# A nanobody against a Bacteroidota arsenate reductase

Target, arsenate reductase (glutaredoxin) from Bacteroidota: MMIQILHNNRCSKSRCALQYLENEHIAHQVIPYLENPLNKEELRELINKLGITPEALVRKNEAVYKEHYQDKTFSDEEWISILTENPILIERPIVIKGNKAVIGRPLETVVELLKA

Starting nanobody (VHH): QVQLQESGGGLVQPGGSLRLSCAASGLTSSIKSMGWFRQAPGKEREFVAMIFVENGATDYADSVKGRFTISRDNGKNTVYLQMDSLKPEDTAVYYCAATLYYILLYRNPGGYASWGQGTQVTVSS

A model of the two together, with the target as the first chain:
């Protein structure tokens, strides 16, 4: 089974999760989602694997969130569109194993996913 | 900037075997994965098998697991699909696909920009 990680190399938590995969010799793919953004179908599937709402995936400390989306209410489909158009808003890292995924914060969530 | 050419299709009886080849040219050093999709008449293109260049990992559609084997020739940028125990439902045009980036939904054909022209496989008594 191929493990996938949505990775941002400028993020320490993302680097930590990637290093864990490498140190454990776990075969994986690195998805550079900022350079090669997810489309809506991919994002819906990711959110389904995570088992969360689209809003829960949003990084609320980003300038684009504060300038355009803070203190507003959106539907799940509207959030999916917003995340598709603004990939920096997607929380990272995300590690995917088959039909399940976790946000790798803290790293223990990744360890638990890979042992299940 | 990657060109793909399939070969090896043909007519075979149920239970028979075929080996498909896909030769890559162009920016082959940038290929991250190569694999196979198939399309039967009136159906959508569906995933068959994938090999990931960096680590040699493979994945297969459930319908072909245990019967088909994907492999890669490192020296020639060629991917093979060994198809054993062929069934009439395996009848389709088989397409080679490649990507220069890893895609989340690598089983979905919509994320691929590099395709071969296809090779017909027909399994009939």
């Amino acid at each position: 089974m191929m493990i996938q990680i949505l990775h941002n190399n400028r993020c320490s938590k993302s680097r930590c999760a990637l290093q864990y995969l490498e140190n454990e010799h776990i075969a994986h793919q690195v998805i550079p989602y900022l350079e090669n953004p997810l489309n809506k179908e991919e994002l819906r599937e990711l959110i389904n694997k995570l088992g969360i709402t689209p809003e829960a995936l949003v990084r609320k400390n980003e300038a684009v969130y504060k300038e355009h989306y803070q203190d507003k209410t959106f539907s799940d489909e509207e959030w999916i569109s917003i995340l598709t158009e603004n990939p920096i808003l997607i929380e990272r890292p995300i590690v995917i194993k088959g039909n399940k995924a976790v946000i790798g914060r803290p790293l223990e969530t990744v360890v638990e996913l890979l042992k299940a | 900037q990657v060109q793909l050419q399939e070969s090896g299709g043909g007519l075979v009886q149920p239970g028979g075997s075929l080996r498909l080849s896909c030769a890559a040219s162009g920016l082959t050093s940038s290929i991250k994965s190569m694999g196979w999709f198939r399309q039967a008449p009136g159906k959508e293109r569906e995933f068959v098998a994938m090999i990931f260049v960096e680590n040699g990992a493979t994945d297969y559609a459930d319908s072909v697991k245990g019967r088909f084997t994907i492999s890669r020739d490192n020296g020639k940028n060629t991917v093979y699909l060994q198809m054993d125990s062929l069934k009439p439902e395996d009848t389709a045009v088989y397409y080679c696909a490649a990507t220069l980036y890893y895609i989340l939904l690598y089983r979905n054909p919509g994320g691929y920009a590099s395709w071969g022209q296809g090779t017909q496989v027909t399994v009939s008594s």

The site spans the target's N-terminus (Met2, Gln4), a strand carrying Gln29 and Ile31, the loop around Asn36 and Leu38, and a helix bearing Glu41, Glu42 and Glu45. The starting binder meets it with Phe52 in CDR2 and with Tyr101 through Leu105, plus Asn108, in CDR3. Nanobody numbering is sequential along the chain.

All structures and effects on binding here are computed, not measured. Each mutant carries replacements in the binder and is compared with the running best, initially the starting design.

## CDR2 and CDR3 along the target's strands

The first mutant combines Phe52→Trp, Tyr102→Leu and Tyr106→Asp, and is predicted to diminish binding sharply. In the starting design, Phe52 rests against target Met2 and Gln29, Tyr102 also leans on that glutamine, and Tyr106 grazes target Gln4. The mutant has no reliable modelled placement, so the effects of added bulk, lost rings and new charge cannot be separated.

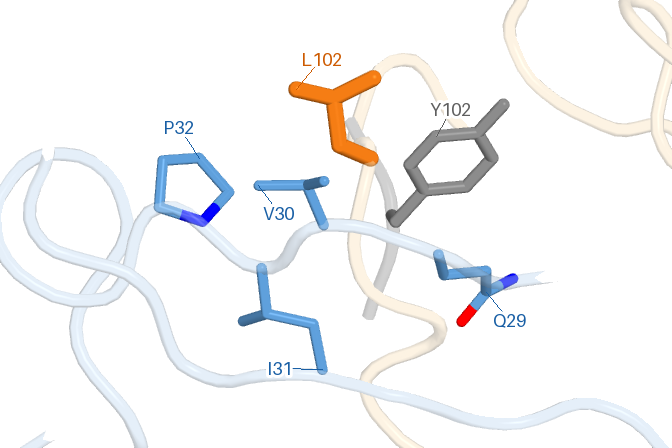
Tyr102→Leu, laid onto the earlier design's pose near target Gln29, Ile31 and Pro32, with the old side chain gray, the new one orange and target residues blue. These views use one predicted model apiece and draw its polar contacts as dashes; the text counts only contacts that most of the models share.

Ile103→Glu is predicted to be strongly deleterious. Ile103 makes a backbone hydrogen bond to target Gln4, while the mutant finds no convincing pose. Glutamate could offer the same backbone, so the side chain is the likely trouble: it may bring negative charge too close to target Glu42.

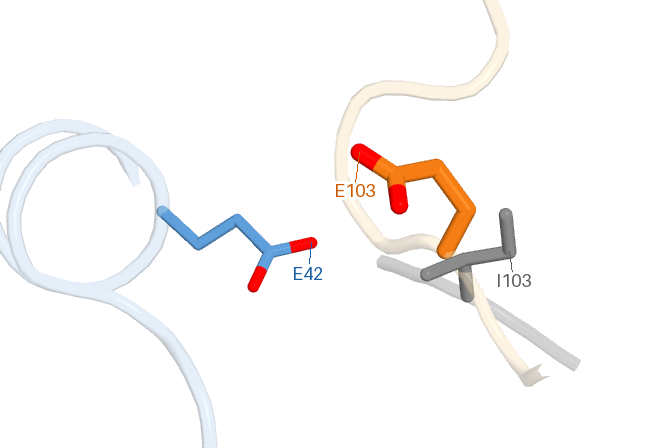
Ile103→Glu beside target Glu42.

For Tyr106→Asn, the predicted effect is strongly negative. The tyrosine only brushes target Gln4, yet without it the complex cannot be modelled with confidence. So light a contact does not explain the loss; the ring may help support the shape of CDR3.

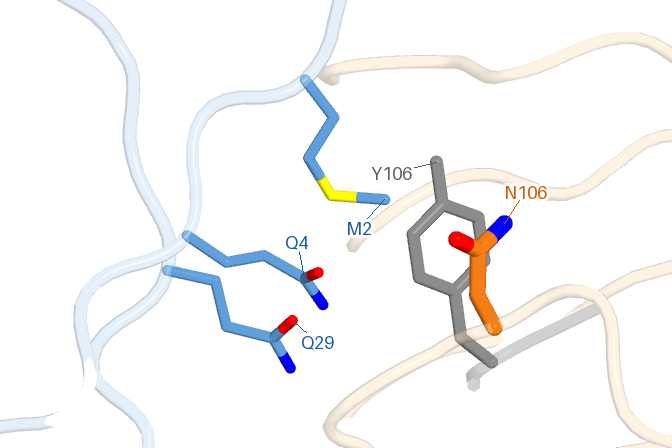
Tyr106→Asn near target Met2, Gln4 and Gln29.

Together, Tyr102→Trp, Ile103→Val and Leu105→Val are predicted to diminish binding greatly. The original residues contact target Gln29, Gln4 and the helix glutamates, respectively, and the mutant has no dependable pose. One side chain grows while two shrink, and none can be singled out.

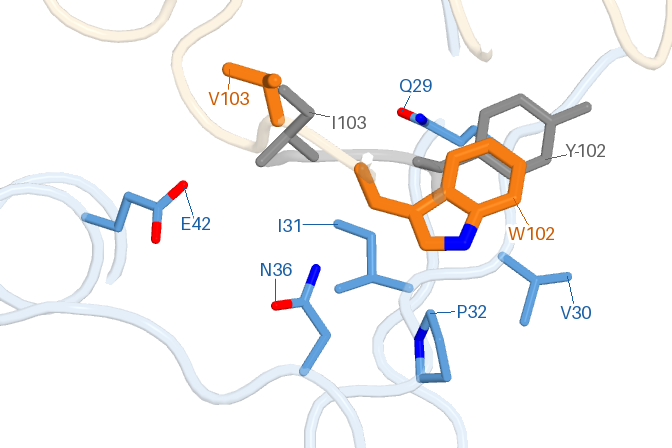
Tyr102→Trp and Ile103→Val among target Gln29, Ile31, Pro32, Asn36 and Glu42.

Phe52→Gly is predicted to boost binding. Where the ring lay against target Met2 and Gln29, glycine keeps only a faint contact with the glutamine, but other binder residues engage. Ser33 hydrogen-bonds to target Gln29, Met50 packs against target Met2, and Asn55 bonds to the backbone of target His28, although Leu104 leaves target Ile31. Removing the ring seems to let the neighbouring surface settle closer. This mutant becomes the running best.

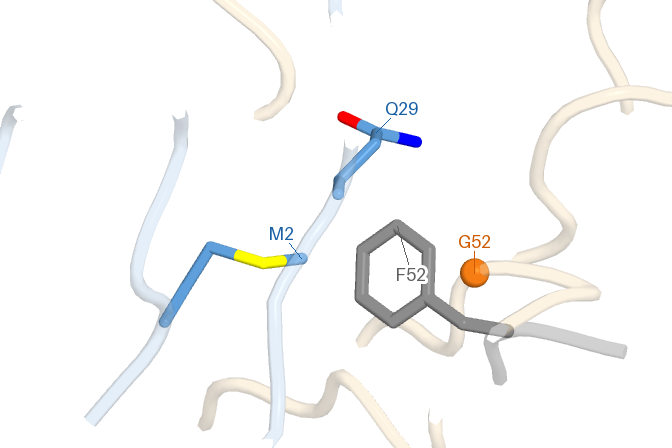
Phe52→Gly facing target Met2 and Gln29.

## CDR3 between the strands and the helix

The predicted effect of Ile103→Pro is large and negative. The isoleucine's backbone hydrogen-bonds to target Gln4, and with proline no trustworthy pose emerges. Proline has no amide hydrogen and restricts the main chain, either of which could upset this part of the loop.

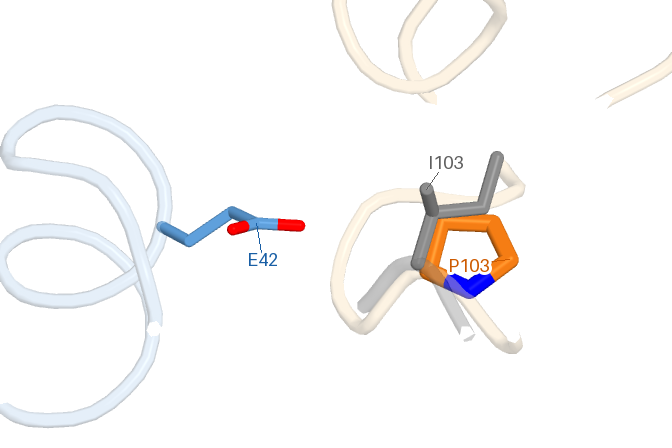
Ile103→Pro near target Glu42.

Leu104→Ile is predicted to be beneficial. Both isomers sit against target Leu38, Leu46 and Ile96, a hydrophobic patch suited to an aliphatic side chain, and both make a backbone hydrogen bond to target Glu42. Isoleucine gives up packing against that glutamate, while binder Leu105 gains a backbone bond to it. Branching nearer the main chain may position the loop better against the helix. Ile104 joins Gly52 in the running best.

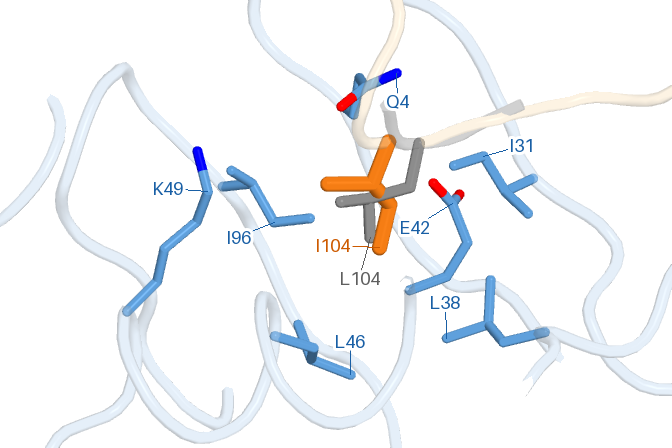
Leu104→Ile among target Leu38, Glu42, Leu46 and Ile96.

A mutant with Gly52→Ser, Tyr102→Ile and Tyr106→Ser is predicted to be highly deleterious. In the running best, Gly52 hardly reaches target Gln29, Tyr102 lies across target Gln29, Ile31, Pro32 and Asn36, and Tyr106 now rests on target Met2 and Gln4. The mutant's placement is unresolved. The loss echoes Tyr106→Asn, but the other replacements may contribute.

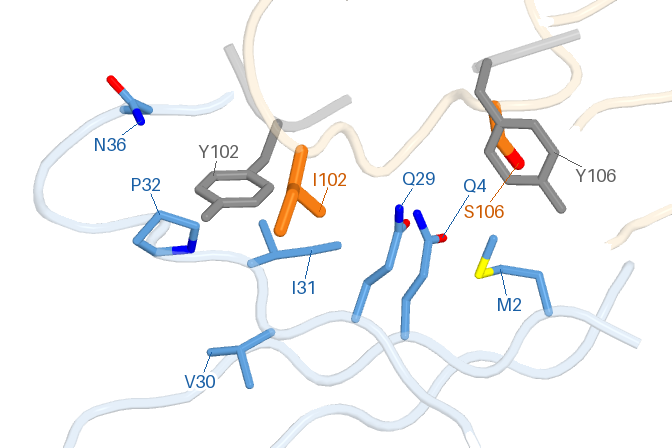
Tyr102→Ile and Tyr106→Ser near target Met2, Gln4, Gln29, Ile31, Pro32 and Asn36.

With Tyr101→Arg, Ile103→Thr and Gly111→Ser, the predicted effect is positive. Tyr101 only skimmed target Asn36, whereas arginine forms a salt bridge with target Glu42 and a hydrogen bond to the backbone of target Pro37. Thr103 keeps the backbone bond to target Gln4 and adds a hydrogen bond to the same glutamate. Neither residue at 111 has a lasting target contact.

The bonds from binder Ser33 to target Gln29 and from the binder's Leu105 backbone to target Glu42 disappear. A cation and a hydroxyl both suit a carboxylate, which plausibly outweighs these losses, though no replacement can take individual credit. All three enter the running best.

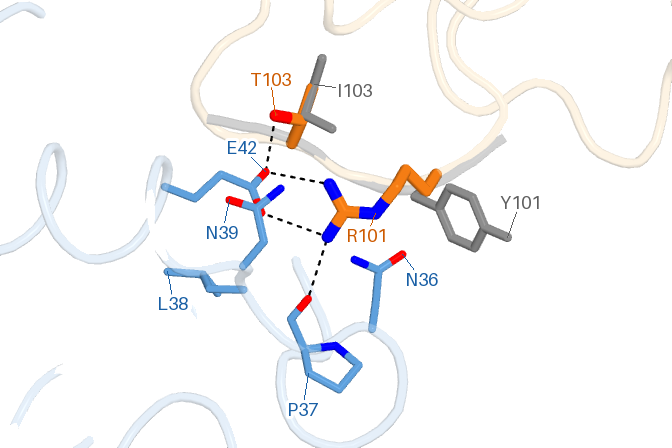
Ile103→Thr and Tyr101→Arg beside target Asn36, Pro37, Leu38 and Glu42.

## The helix glutamates and the N-terminus

Asn108→Lys is predicted to be neutral. A hydrogen bond to target Glu41 becomes a salt bridge with it. This contact may be exposed enough that water competes with either partner, leaving little to gain. The running best keeps Asn108.

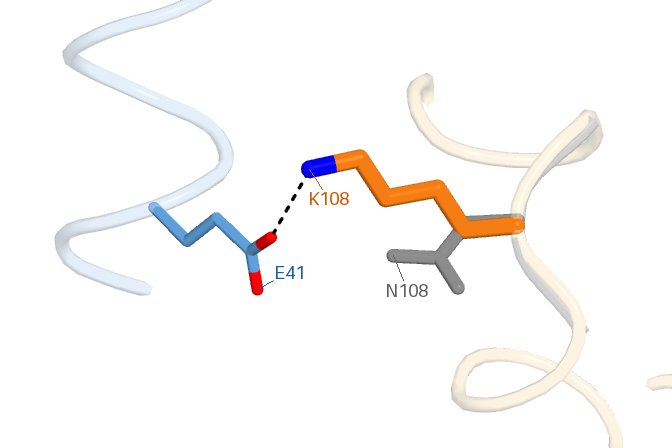
Asn108→Lys beside target Glu41.

Asp59→Tyr, in CDR2, is predicted to diminish binding substantially. Aspartate and tyrosine both lie against target Met2, so the contacts do not account for the drop. The ring may be too bulky here, or the negative charge may have been useful near the target's N-terminus.

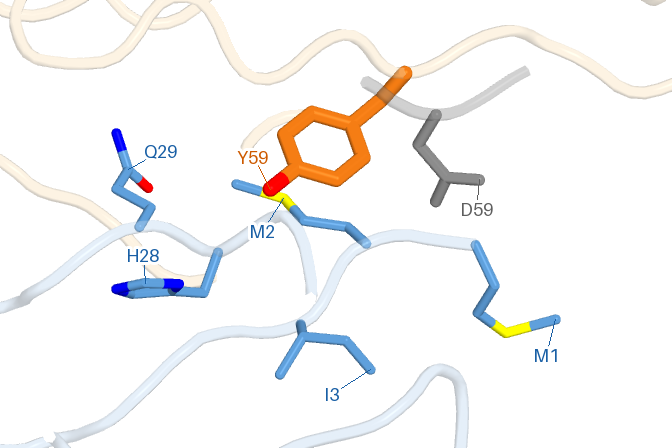
Asp59→Tyr near target Met1, Met2, His28 and Gln29.

The combination of Gly52→Phe, Thr99→Glu and Arg101→Tyr has a strongly negative predicted effect. Phe52 regains its packing on target Met2 and Gln29, but binder Met50 loses target Met2, binder Ala57 loses target His28, and binder Thr58 loses its backbone-to-backbone hydrogen bond with target Met2. Tyr101 holds no steady contact in place of arginine's bonds to target Pro37 and Glu42. Position 99 has no persistent target contact before or after. Both ends of the interface suffer, consistent with the earlier gains, but the blame cannot be divided.

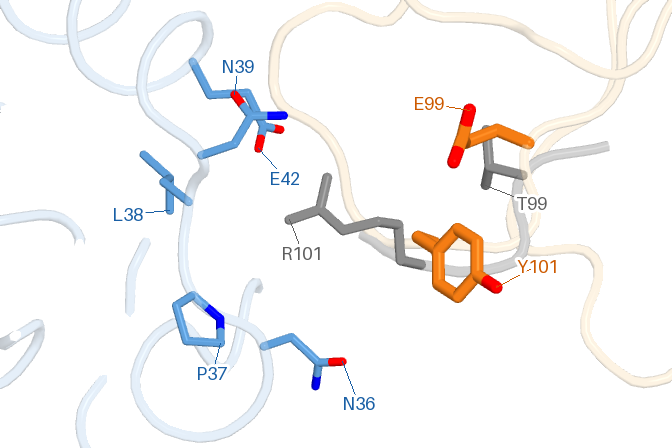
Arg101→Tyr and Thr99→Glu, with target Asn36, Pro37, Leu38 and Glu42.

Leu105→Tyr is predicted to be markedly deleterious. Like leucine, tyrosine lies over target Glu41, Glu42 and Glu45, and it even adds a hydrogen bond to the backbone of the first. Across the interface, however, binder Thr58 loses its backbone bond to target Met2. The larger ring may shift how the whole nanobody sits, though the contacts alone hardly explain so large a drop.

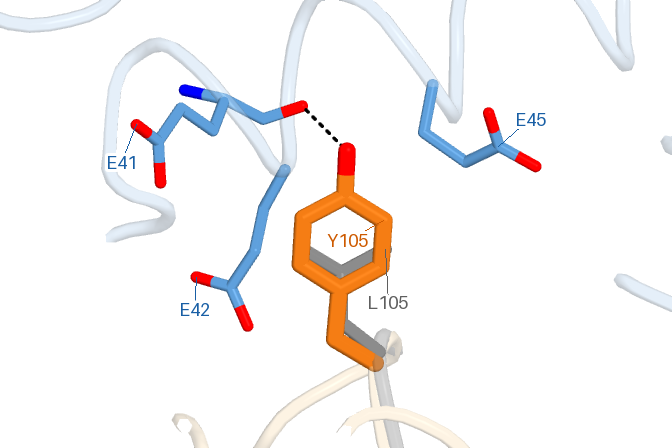
Leu105→Tyr against target Glu41, Glu42 and Glu45.

For Gly52→Leu, the predicted effect is negligible. Leucine packs against target Met2 and Gln29, which glycine scarcely reaches. In exchange, binder Ala57 loses target His28, and binder Thr58 and Asp59 lose their contacts with target Met2. Direct packing apparently offsets the loss of close approach, a balance that phenylalanine did not seem to strike. Gly52 stays.

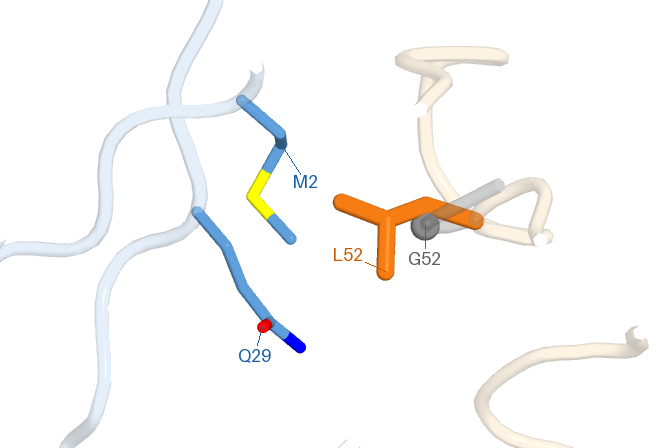
Gly52→Leu facing target Met2 and Gln29.

Asn108→Thr is predicted to leave binding essentially unchanged. The hydrogen bond to target Glu41 goes, and threonine makes no stable contact in its place. Taken with the lysine result, this suggests that the interaction contributes little. Asn108 is retained.

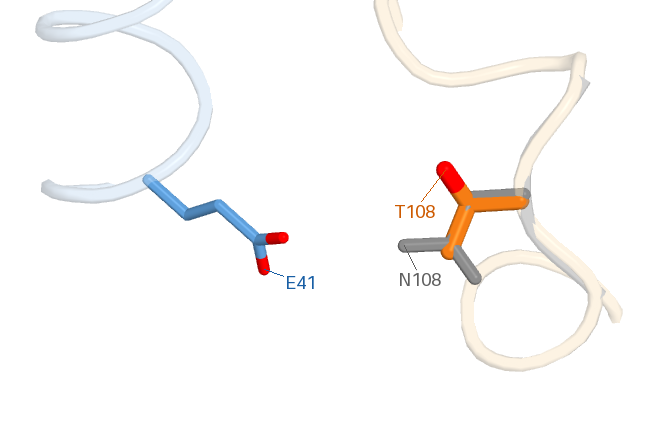
Asn108→Thr near target Glu41.

## The CDR3 surface from helix to strand

Gly52→Leu, Ile104→Ala and Leu105→Lys together are predicted to diminish binding severely. In the running best, Ile104 nestles against target Glu42, Glu45, Leu46 and Ile96, with Leu105 covering the helix glutamates; the mutant yields no credible pose. Since Leu52 alone is predicted to be neutral, suspicion falls on the CDR3 pair. Alanine would underfill the hydrophobic patch, and lysine may not replace leucine's packing despite its complementary charge, but neither is tested alone.

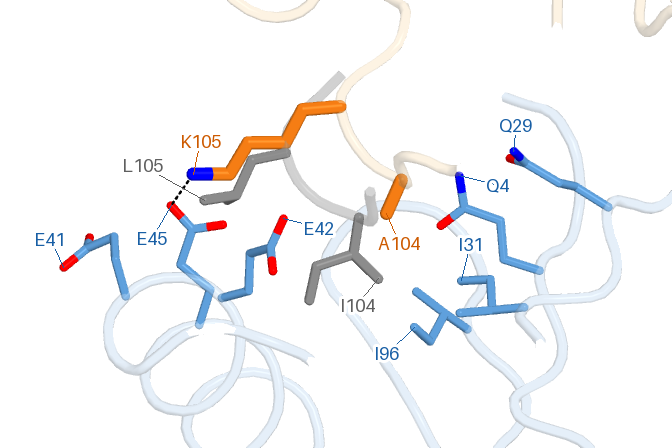
Ile104→Ala and Leu105→Lys near target Ile31, Glu41, Glu42, Glu45 and Ile96.

Tyr102→Ser is predicted to be about neutral. Tyrosine spreads over target Gln29, Ile31, Pro32 and Asn36, with a backbone bond to that asparagine. Serine contacts only target Gln29 but hydrogen-bonds to it, as binder Ser33 now does again. Binder Ile104 loses its packing and backbone bond with target Glu42. The new polar contacts appear to compensate, so a ring is not essential here, and the earlier triple mutants need not have suffered simply from losing this tyrosine. The running best keeps Tyr102.

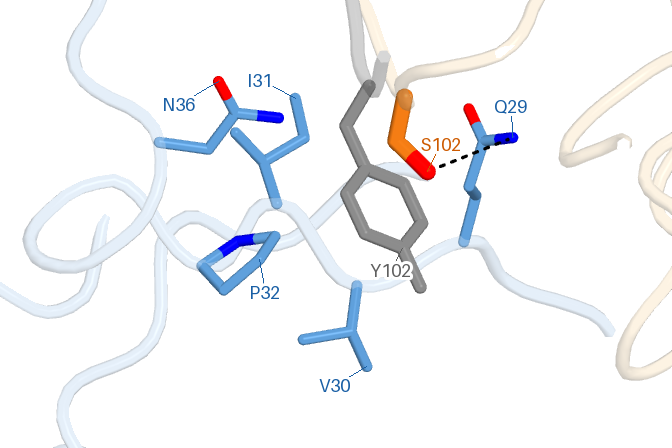
Tyr102→Ser beside target Gln29, Ile31, Pro32 and Asn36.

## What this target asks of a binder

The best design overall carries Phe52→Gly, Tyr101→Arg, Ile103→Thr, Leu104→Ile and Gly111→Ser. Its modelled interface is confident, and it is predicted to bind far better than the starting nanobody.

Final sequence: QVQLQESGGGLVQPGGSLRLSCAASGLTSSIKSMGWFRQAPGKEREFVAMIGVENGATDYADSVKGRFTISRDNGKNTVYLQMDSLKPEDTAVYYCAATLRYTILYRNPGSYASWGQGTQVTVSS

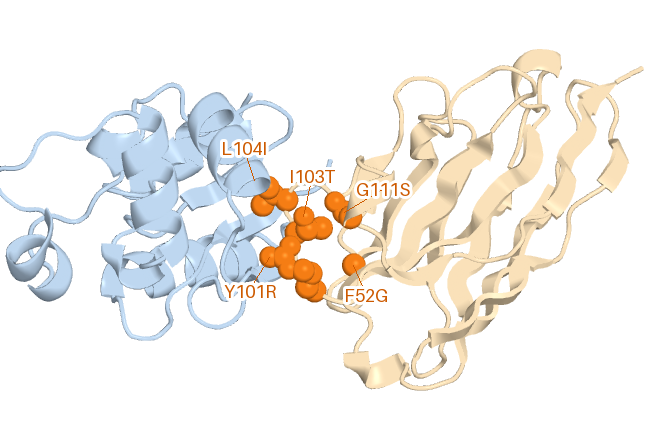
The final complex, with the target pale blue, the binder pale orange and side chains that differ from the start as orange spheres.

The predictions favor a CDR3 organized around target Glu42 and the hydrophobic patch beside it. Binder Ile104 fills the patch at target Leu46 and Ile96, preferred over leucine, while Leu105 covers the helix. Positively charged Arg101 and the small hydroxyl-bearing Thr103 both engage the glutamate, although their support comes from a combined mutant that also includes Ser111. Binder position 103 also bonds through its backbone to target Gln4, and binder Tyr106 is worth keeping over target Met2 and Gln4.

In CDR2, the predictions favor room for binder Met50, Asn55, Ala57, Thr58 and Asp59 to settle along target Met2 and His28. Glycine at 52 provides it, and leucine is a roughly even trade. Binder position 102 accepts tyrosine or serine, and 108 accepts asparagine, lysine or threonine.

The binder replacements to avoid, on these predictions, are glutamate or proline at 103, asparagine at 106, tyrosine at 59 or 105, and a return to phenylalanine at 52. An added hydrogen bond or salt bridge is not enough by itself: the favored designs keep both loops seated against the target together.